Client: This site on a LysR family transcriptional regulator from Archaea is mostly helical, and it mixes lysines, arginine and glutamates with hydrophobic side chains. How should a nanobody handle charge and grease so close together?

The target sequence is MKLKPKFKLWLEMDGKPIIGEGKADLLMEIYETGSLSAAARNLNISYRHAHEMVSELNERCGMEIIATEVGGASGGGTRLTKKGRKLVESYLAMKDGLENWLESQTI

The starting nanobody is QVQLVESGGGLVQSGDSLRLSCTASGRTSSILTIGWYRQAPGKRRELVADILYGVGTRYADSVKGRFTISRDNTKDTVYLQMNSLKPEDTAVYYCNADDRDSDDDYWGKGTQVTVSS

Predicted complex (target, then binder):
Amino acid sequence: MKLKPKFKLWLEMDGKPIIGEGKADLLMEIYETGSLSAAARNLNISYRHAHEMVSELNERCGMEIIATEVGGASGGGTRLTKKGRKLVESYLAMKDGLENWLESQTI
Amino acid sequence: QVQLVESGGGLVQSGDSLRLSCTASGRTSSILTIGWYRQAPGKRRELVADILYGVGTRYADSVKGRFTISRDNTKDTVYLQMNSLKPEDTAVYYCNADDRDSDDDYWGKGTQVTVSS
Repeated sequence: MKLKPKFKLWLEMDGKPIIGEGKADLLMEIYETGSLSAAARNLNISYRHAHEMVSELNERCGMEIIATEVGGASGGGTRLTKKGRKLVESYLAMKDGLENWLESQTI
Repeated sequence: QVQLVESGGGLVQSGDSLRLSCTASGRTSSILTIGWYRQAPGKRRELVADILYGVGTRYADSVKGRFTISRDNTKDTVYLQMNSLKPEDTAVYYCNADDRDSDDDYWGKGTQVTVSS
């Protein structure tokens, strides 16, 4: 029998879910593209859904994880703040650690 | 503390390529992002490209498609491959690392890139 263990990872603050795989993917796309609309397209989700995810993340963290710049005709920017970069790094580092541990396990 | 040492700058002609290297030493495990800024005479220092967690990359619009940043995790080294260089790319290029645990950034001394027409 060949079973492969899997996991779901999310990080919480004060008992509130903050970031799981979906929000981490969104933060990475925002980091790479500088655009919420481009990030949404790359993830195959609506802009409205992506905007709701950003708003929820900022609200639950009580701080600016994602910031919007007022821009010109080429589009204002969306960027991760330093706290946003730390948040997604923490998630990915934890995920990598768990994946490495699981690779060393036998069922 | 982290020390950053750049190399690879020089004088080239428009259309040429150049590869910059930045080697990190010291407490390199504290690095959150690492990448390149540049400063032309009379201008503000601006982001060129950086890497988050070794996987996320971003580029200034002015260099997209021409420059490529990459990281060798086994050597604590980040590279900037600069293709199709233009005179407006002339600047001092600085390696920069952002510390995950403090507000301090680390900067190299810079390496001059000069692109003549």

Consultant: We can take it change by change, numbering each chain sequentially, without an antibody scheme. All the structures, and every verdict on whether binding rises, falls or holds, come from computation rather than measurement. Each trial is compared with the baseline, the best design up to that point.

Client: Start with D to M at position 50, in the binder's CDR2. Is predicted binding tighter, looser or the same?

Consultant: Much looser. The binder's D50 hydrogen bonds to the target's Y31, and with methionine no reliable binding arrangement emerges. A carboxylate is a good acceptor for a tyrosine hydroxyl and methionine is a poor one, which may explain the loss.

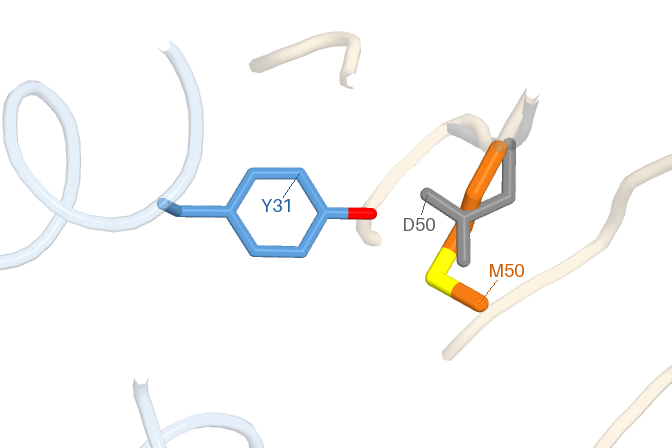
D to M at position 50 beside target Y31, with the variant laid onto the earlier design's pose, the old side chain gray, the new one orange and target residues blue. Each close-up shows one of several predicted models, with close polar atoms joined by dashes; only those that persist from model to model count as bonds in the text.

Client: True or false: with L to Y at position 32, in CDR1, the binder is predicted to bind less well.

Consultant: True, far less well. The leucine lies against the target's R85, K86 and E89, charged residues whose carbon stems can offer a greasy surface. The tyrosine variant cannot be placed with confidence, perhaps because the ring is too bulky.

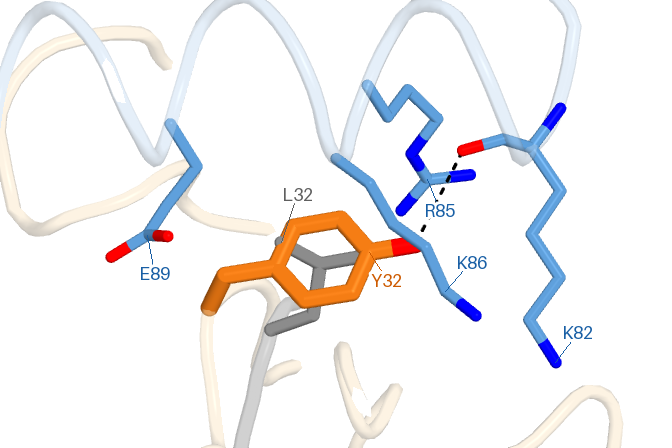
L to Y at position 32, with target K82, R85, K86 and E89.

Client: True or false: D to S at position 98, in CDR3, would boost predicted affinity.

Consultant: False; it stays about level. The aspartate forms salt bridges with the target's K82 and R85, while serine keeps no consistent contact. Those bridges seem dispensable, possibly because pairing charges barely repays the cost of taking them out of water. The baseline keeps D98.

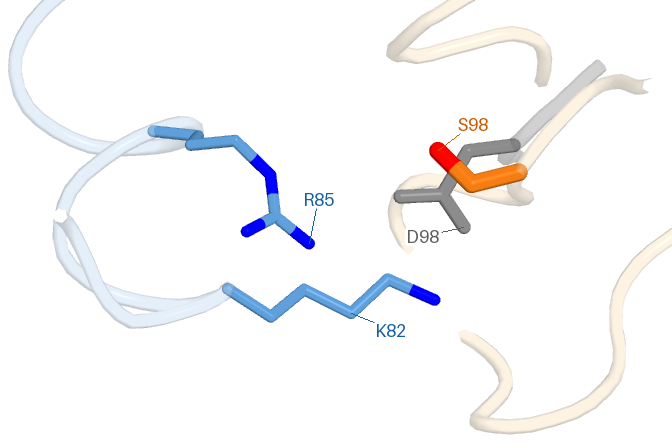
D to S at position 98, with target K82 and R85.

Client: Judge G to I at position 56, in CDR2. Does predicted binding drop?

Consultant: No, it climbs. Glycine only grazes the target's M28, Y31 and E32, whereas isoleucine rests against all three and reaches L92. The binder's R58 also gains contact with target E32. The new side chain probably covers a largely hydrophobic patch that glycine leaves open. I56 joins the baseline.

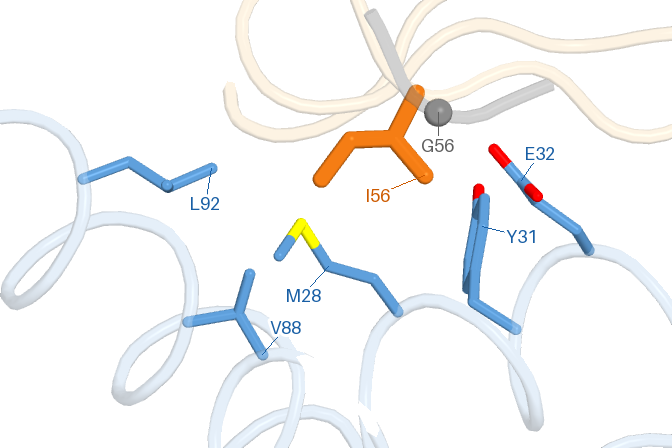
G to I at position 56, with target M28, Y31, E32, V88 and L92.

Client: Does R to I at position 58, also in CDR2, improve the modelled fit?

Consultant: No, predicted binding worsens sharply. Arginine lies along the target's Y31 and E32, and the isoleucine variant has no dependable pose. A short, branched hydrocarbon presumably lacks the reach and polar tip that suit a tyrosine and a glutamate.

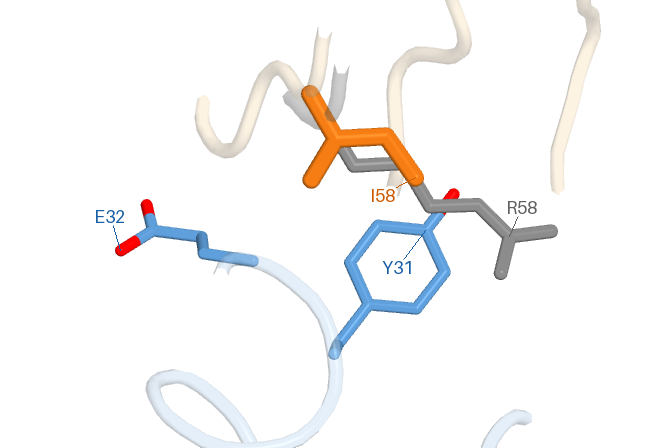
R to I at position 58, with target Y31 and E32.

Client: Give a verdict on L to W at binder position 32: tighter, looser or the same?

Consultant: Much looser, by prediction. Leucine's packing on the target's R85, K86 and E89 gives way to an uncertain complex. Tryptophan is larger still than tyrosine, so crowding is again plausible.

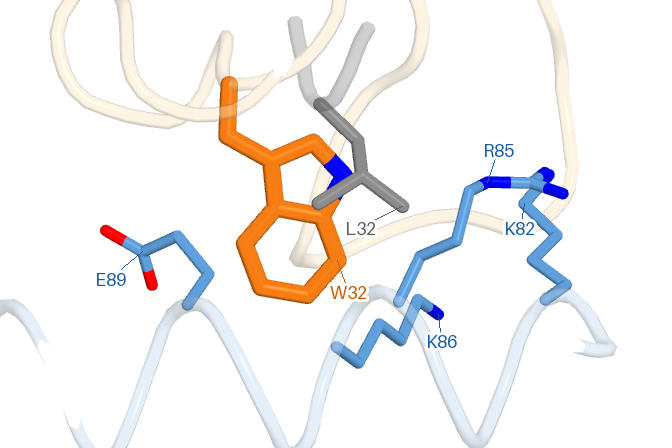
L to W at position 32, with target K82, R85, K86 and E89.

Client: True or false: with L to F at position 32, the binder no longer matches the baseline's predicted binding.

Consultant: True, it binds less well. Phenylalanine keeps leucine's partners and adds target K82, but CDR2 is disturbed. The binder's I56 loses target L92, and its R58 leaves target E32, hydrogen bonds to Y31 and approaches the like-charged R85. Fitting the ring seems to cost more elsewhere than it gains locally.

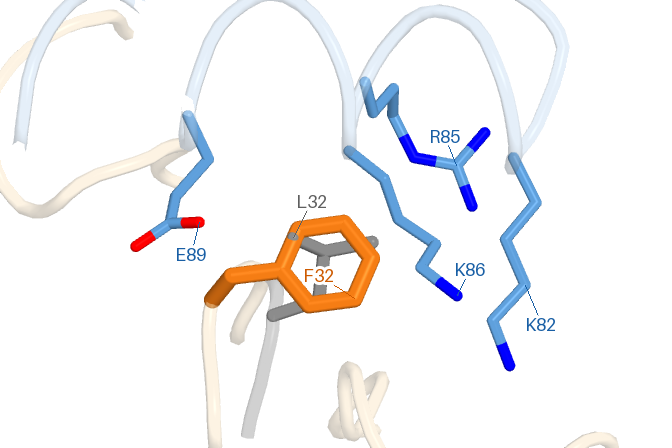
L to F at position 32, with target K82, R85, K86 and E89.

Client: True or false: R to E at position 100, in CDR3, would raise the computed affinity.

Consultant: False; it goes down. Arginine makes a salt bridge with the target's E89 and a backbone hydrogen bond with K86. Glutamate loses both, and although it packs and pairs with K86, it sits near the negative E89. That repulsion likely helps cancel the new bridge, so the baseline keeps R100.

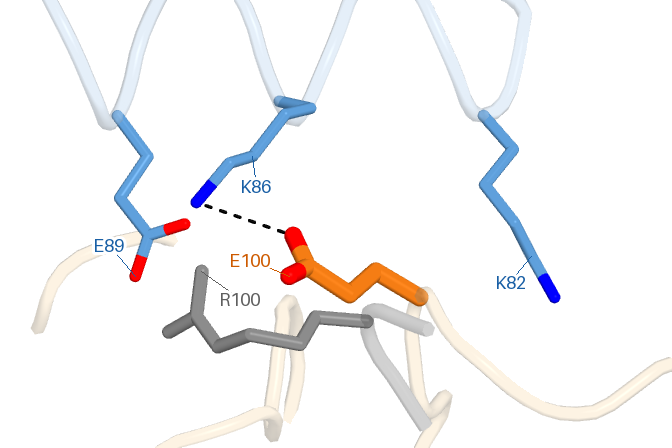
R to E at position 100, with target K82, K86 and E89.

Client: Judge L to D at position 52, in CDR2. Does binding drop in the prediction?

Consultant: Yes, steeply. In the baseline this leucine nestles against the target's Y31, R85 and V88, and aspartate yields no trustworthy pose. Even with an arginine nearby, burying a charge against a ring and a valine is probably too costly.

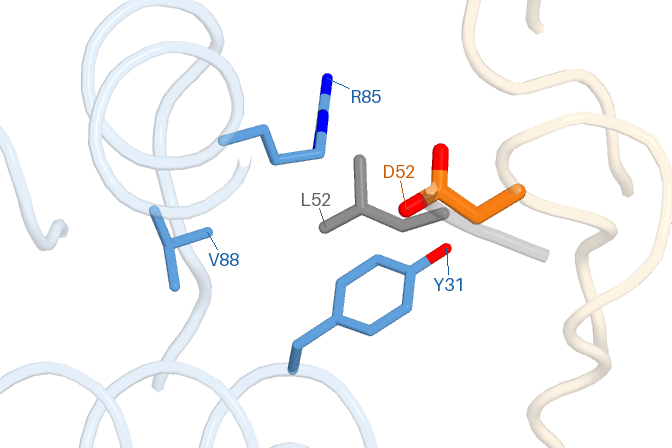
L to D at position 52, with target Y31, R85 and V88.

Client: Does L to Y at position 32 improve the modelled interface now that the baseline carries I56?

Consultant: No, predicted binding is far worse. This time tyrosine holds leucine's contacts with the target's R85, K86 and E89, and the binder's D103 gains a backbone hydrogen bond with K82 and a salt bridge with K86. But in CDR2, Y53 loses a hydrogen bond to the backbone of target A93, I56 loses target L92, and R58 leaves target E32 and nears R85. As with phenylalanine, the ring appears to unseat the neighbouring loop.

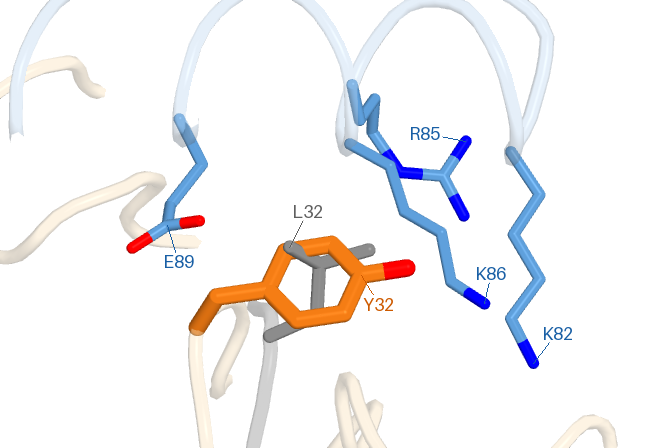
L to Y at position 32, with target K82, R85, K86 and E89.

Client: What is the predicted verdict on D to T at position 50: tighter, looser or the same?

Consultant: Much looser. Aspartate's hydrogen bond to the target's Y31 is replaced by no convincing arrangement at all. Threonine can hydrogen bond too, so together with the methionine result this suggests that the carboxylate's charge or geometry matters.

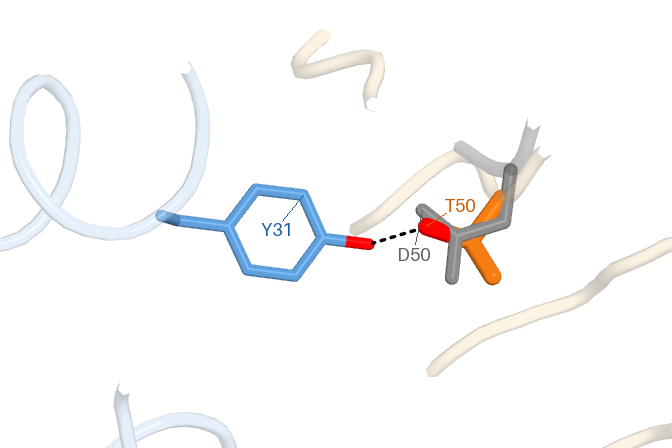
D to T at position 50, with target Y31.

Client: True or false: with I to T at position 56, predicted binding falls below the baseline.

Consultant: True, it is weaker. Threonine still touches the target's Y31 and E32, and even hydrogen bonds to E32, but it gives up M28 and L92. The binder's Y53 also loses hydrogen bonds to the backbone of target L92 and A93. Hydrophobic coverage seems worth more here than an added polar contact.

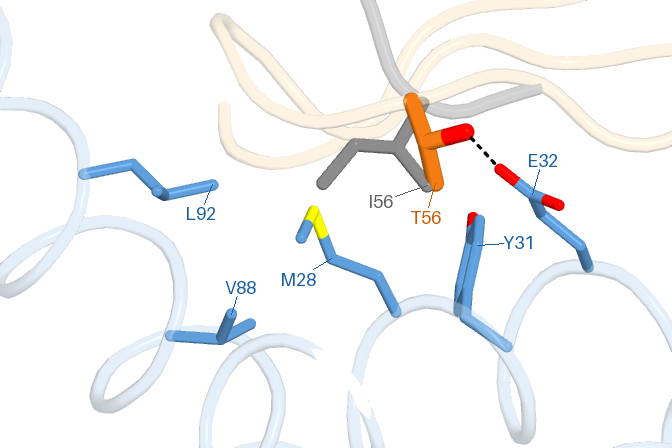
I to T at position 56, with target M28, Y31, E32, V88 and L92.

Client: True or false: L to D at position 32 would boost the expected affinity.

Consultant: False; it plunges, and the binder's placement becomes unclear. The target's R85 and K86 might look inviting to an acid, but leucine also touches E89. Aspartate would remove hydrophobic packing and bring a like charge near that glutamate, so size is probably only part of what this position requires.

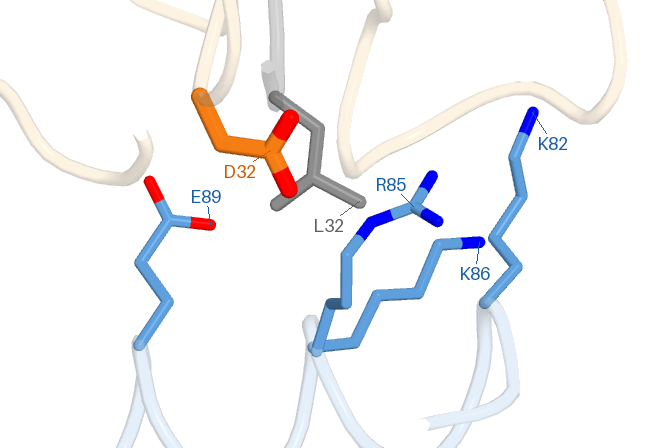
L to D at position 32, with target K82, R85, K86 and E89.

Client: Judge D to W at position 101, in CDR3. Does computed binding drop?

Consultant: Yes, it drops. Both aspartate and tryptophan only brush the target's K86, so the contacts do not explain the decline. The baseline keeps D101.

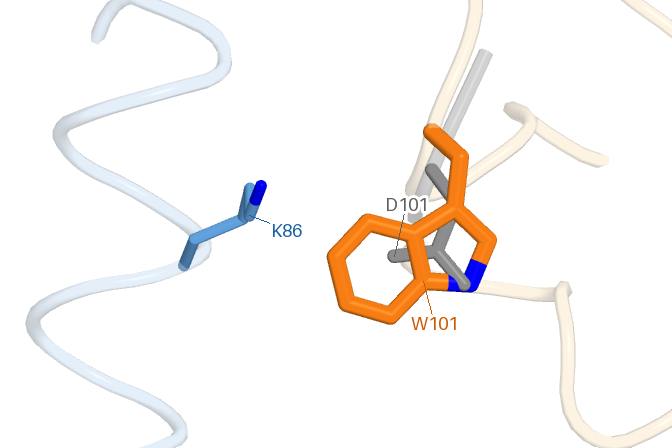
D to W at position 101, with target K86.

Client: Does D to E at position 98 improve complementarity with the target?

Consultant: Yes, predicted binding improves. In this baseline, aspartate bridges only to the target's R85. Glutamate, one carbon longer, keeps that bridge and packs against K82. The binder's L32 also picks up target K82, and its R58 gains a hydrogen bond to target Y31. Since serine here makes little difference, the benefit probably comes from the closer fit more than from charge alone. E98 enters the baseline.

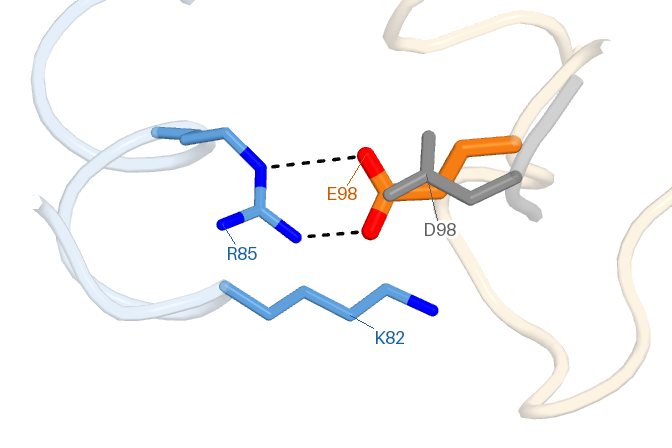
D to E at position 98, with target K82 and R85.

Client: Give a verdict on R to F at position 58: tighter, looser or the same?

Consultant: Looser, as predicted against the updated baseline. Phenylalanine still leans on the target's Y31, but loses arginine's hydrogen bond to it and the contact with E32. Along with the isoleucine result, this suggests that a purely hydrophobic residue does only part of arginine's job.

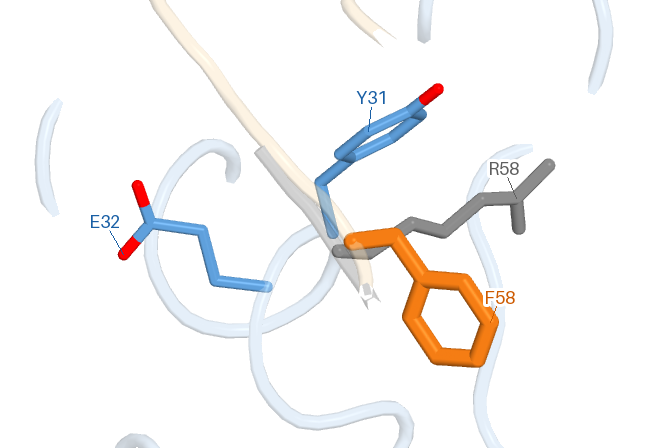
R to F at position 58, with target Y31 and E32.

Client: True or false: with Y to A at position 53, in CDR2, the binder is expected to bind less well.

Consultant: False; predicted binding is better. Tyrosine packs against the target's E89, L92, A93 and D96, and hydrogen bonds to D96 and the backbone of L92 and A93. Alanine touches only E89. The contacts do not account for this gain, though the ring may carry some hidden strain or cost of shedding water. A53 goes into the baseline.

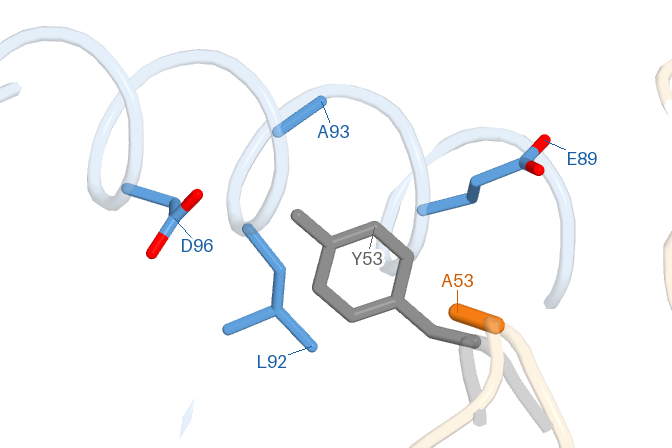
Y to A at position 53, with target E89, L92, A93 and D96.

Client: True or false: S to T at position 102, in CDR3, would boost predicted affinity.

Consultant: False; it stays about level. Either residue makes a backbone hydrogen bond with the target's K82, which an extra methyl group apparently leaves undisturbed. The baseline keeps S102.

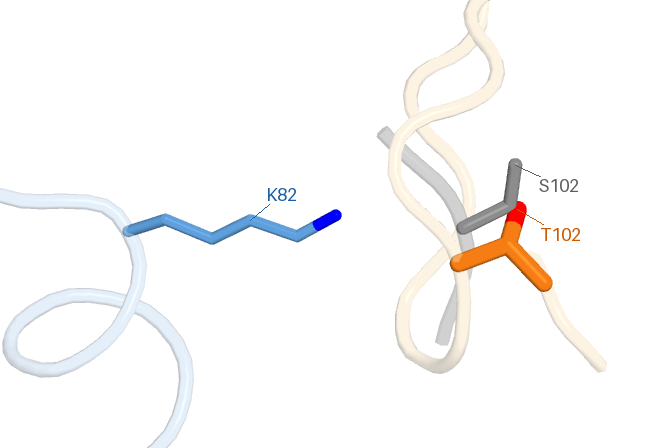
S to T at position 102, with target K82.

Client: Which design comes out best overall?

Consultant: The one with G to I at position 56, D to E at position 98 and Y to A at position 53. It is predicted to bind far better than the starting nanobody, with a confidently modelled interface.

Its sequence is QVQLVESGGGLVQSGDSLRLSCTASGRTSSILTIGWYRQAPGKRRELVADILAGVITRYADSVKGRFTISRDNTKDTVYLQMNSLKPEDTAVYYCNAEDRDSDDDYWGKGTQVTVSS

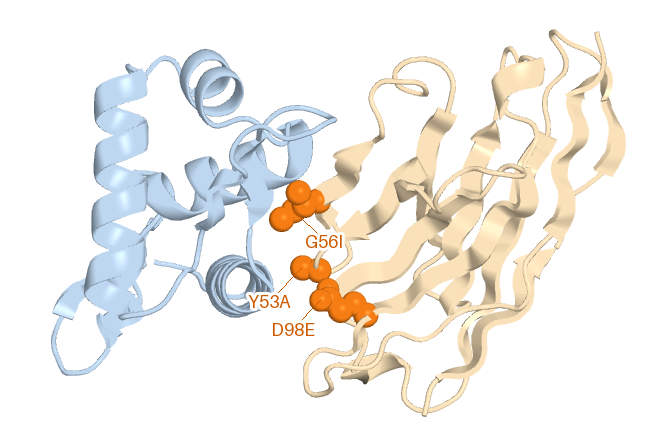
The whole final complex, with the target pale blue, the binder pale orange and side chains that differ from the start as orange spheres.

Client: So what does this target want from a binder?

Consultant: The predictions favor aliphatic packing framed by well-placed polar groups. On the binder, that means leucine at 32 against the target's K82, R85, K86 and E89, leucine at 52 against Y31, R85 and V88, and isoleucine at 56 over M28, Y31, E32 and L92. They favor aspartate at 50 and arginine at 58, both hydrogen bonding to target Y31, and a small alanine over tyrosine at 53.

In CDR3, they favor glutamate at 98 facing the target's K82 and R85, and arginine at 100 pairing with E89. The binder's D99 and S102 add backbone hydrogen bonds with target K82, and threonine serves about equally at 102.

They disfavor aromatic rings at binder position 32, aspartate at 32, 52 or in effect any tested swap that trades those leucines away, and methionine or threonine at 50. Also avoid threonine at 56, hydrophobic replacements at 58, glutamate at 100 and tryptophan at 101. On this surface, a new hydrogen bond or salt bridge is not predicted to help if it disrupts the packing or charge pairing around it.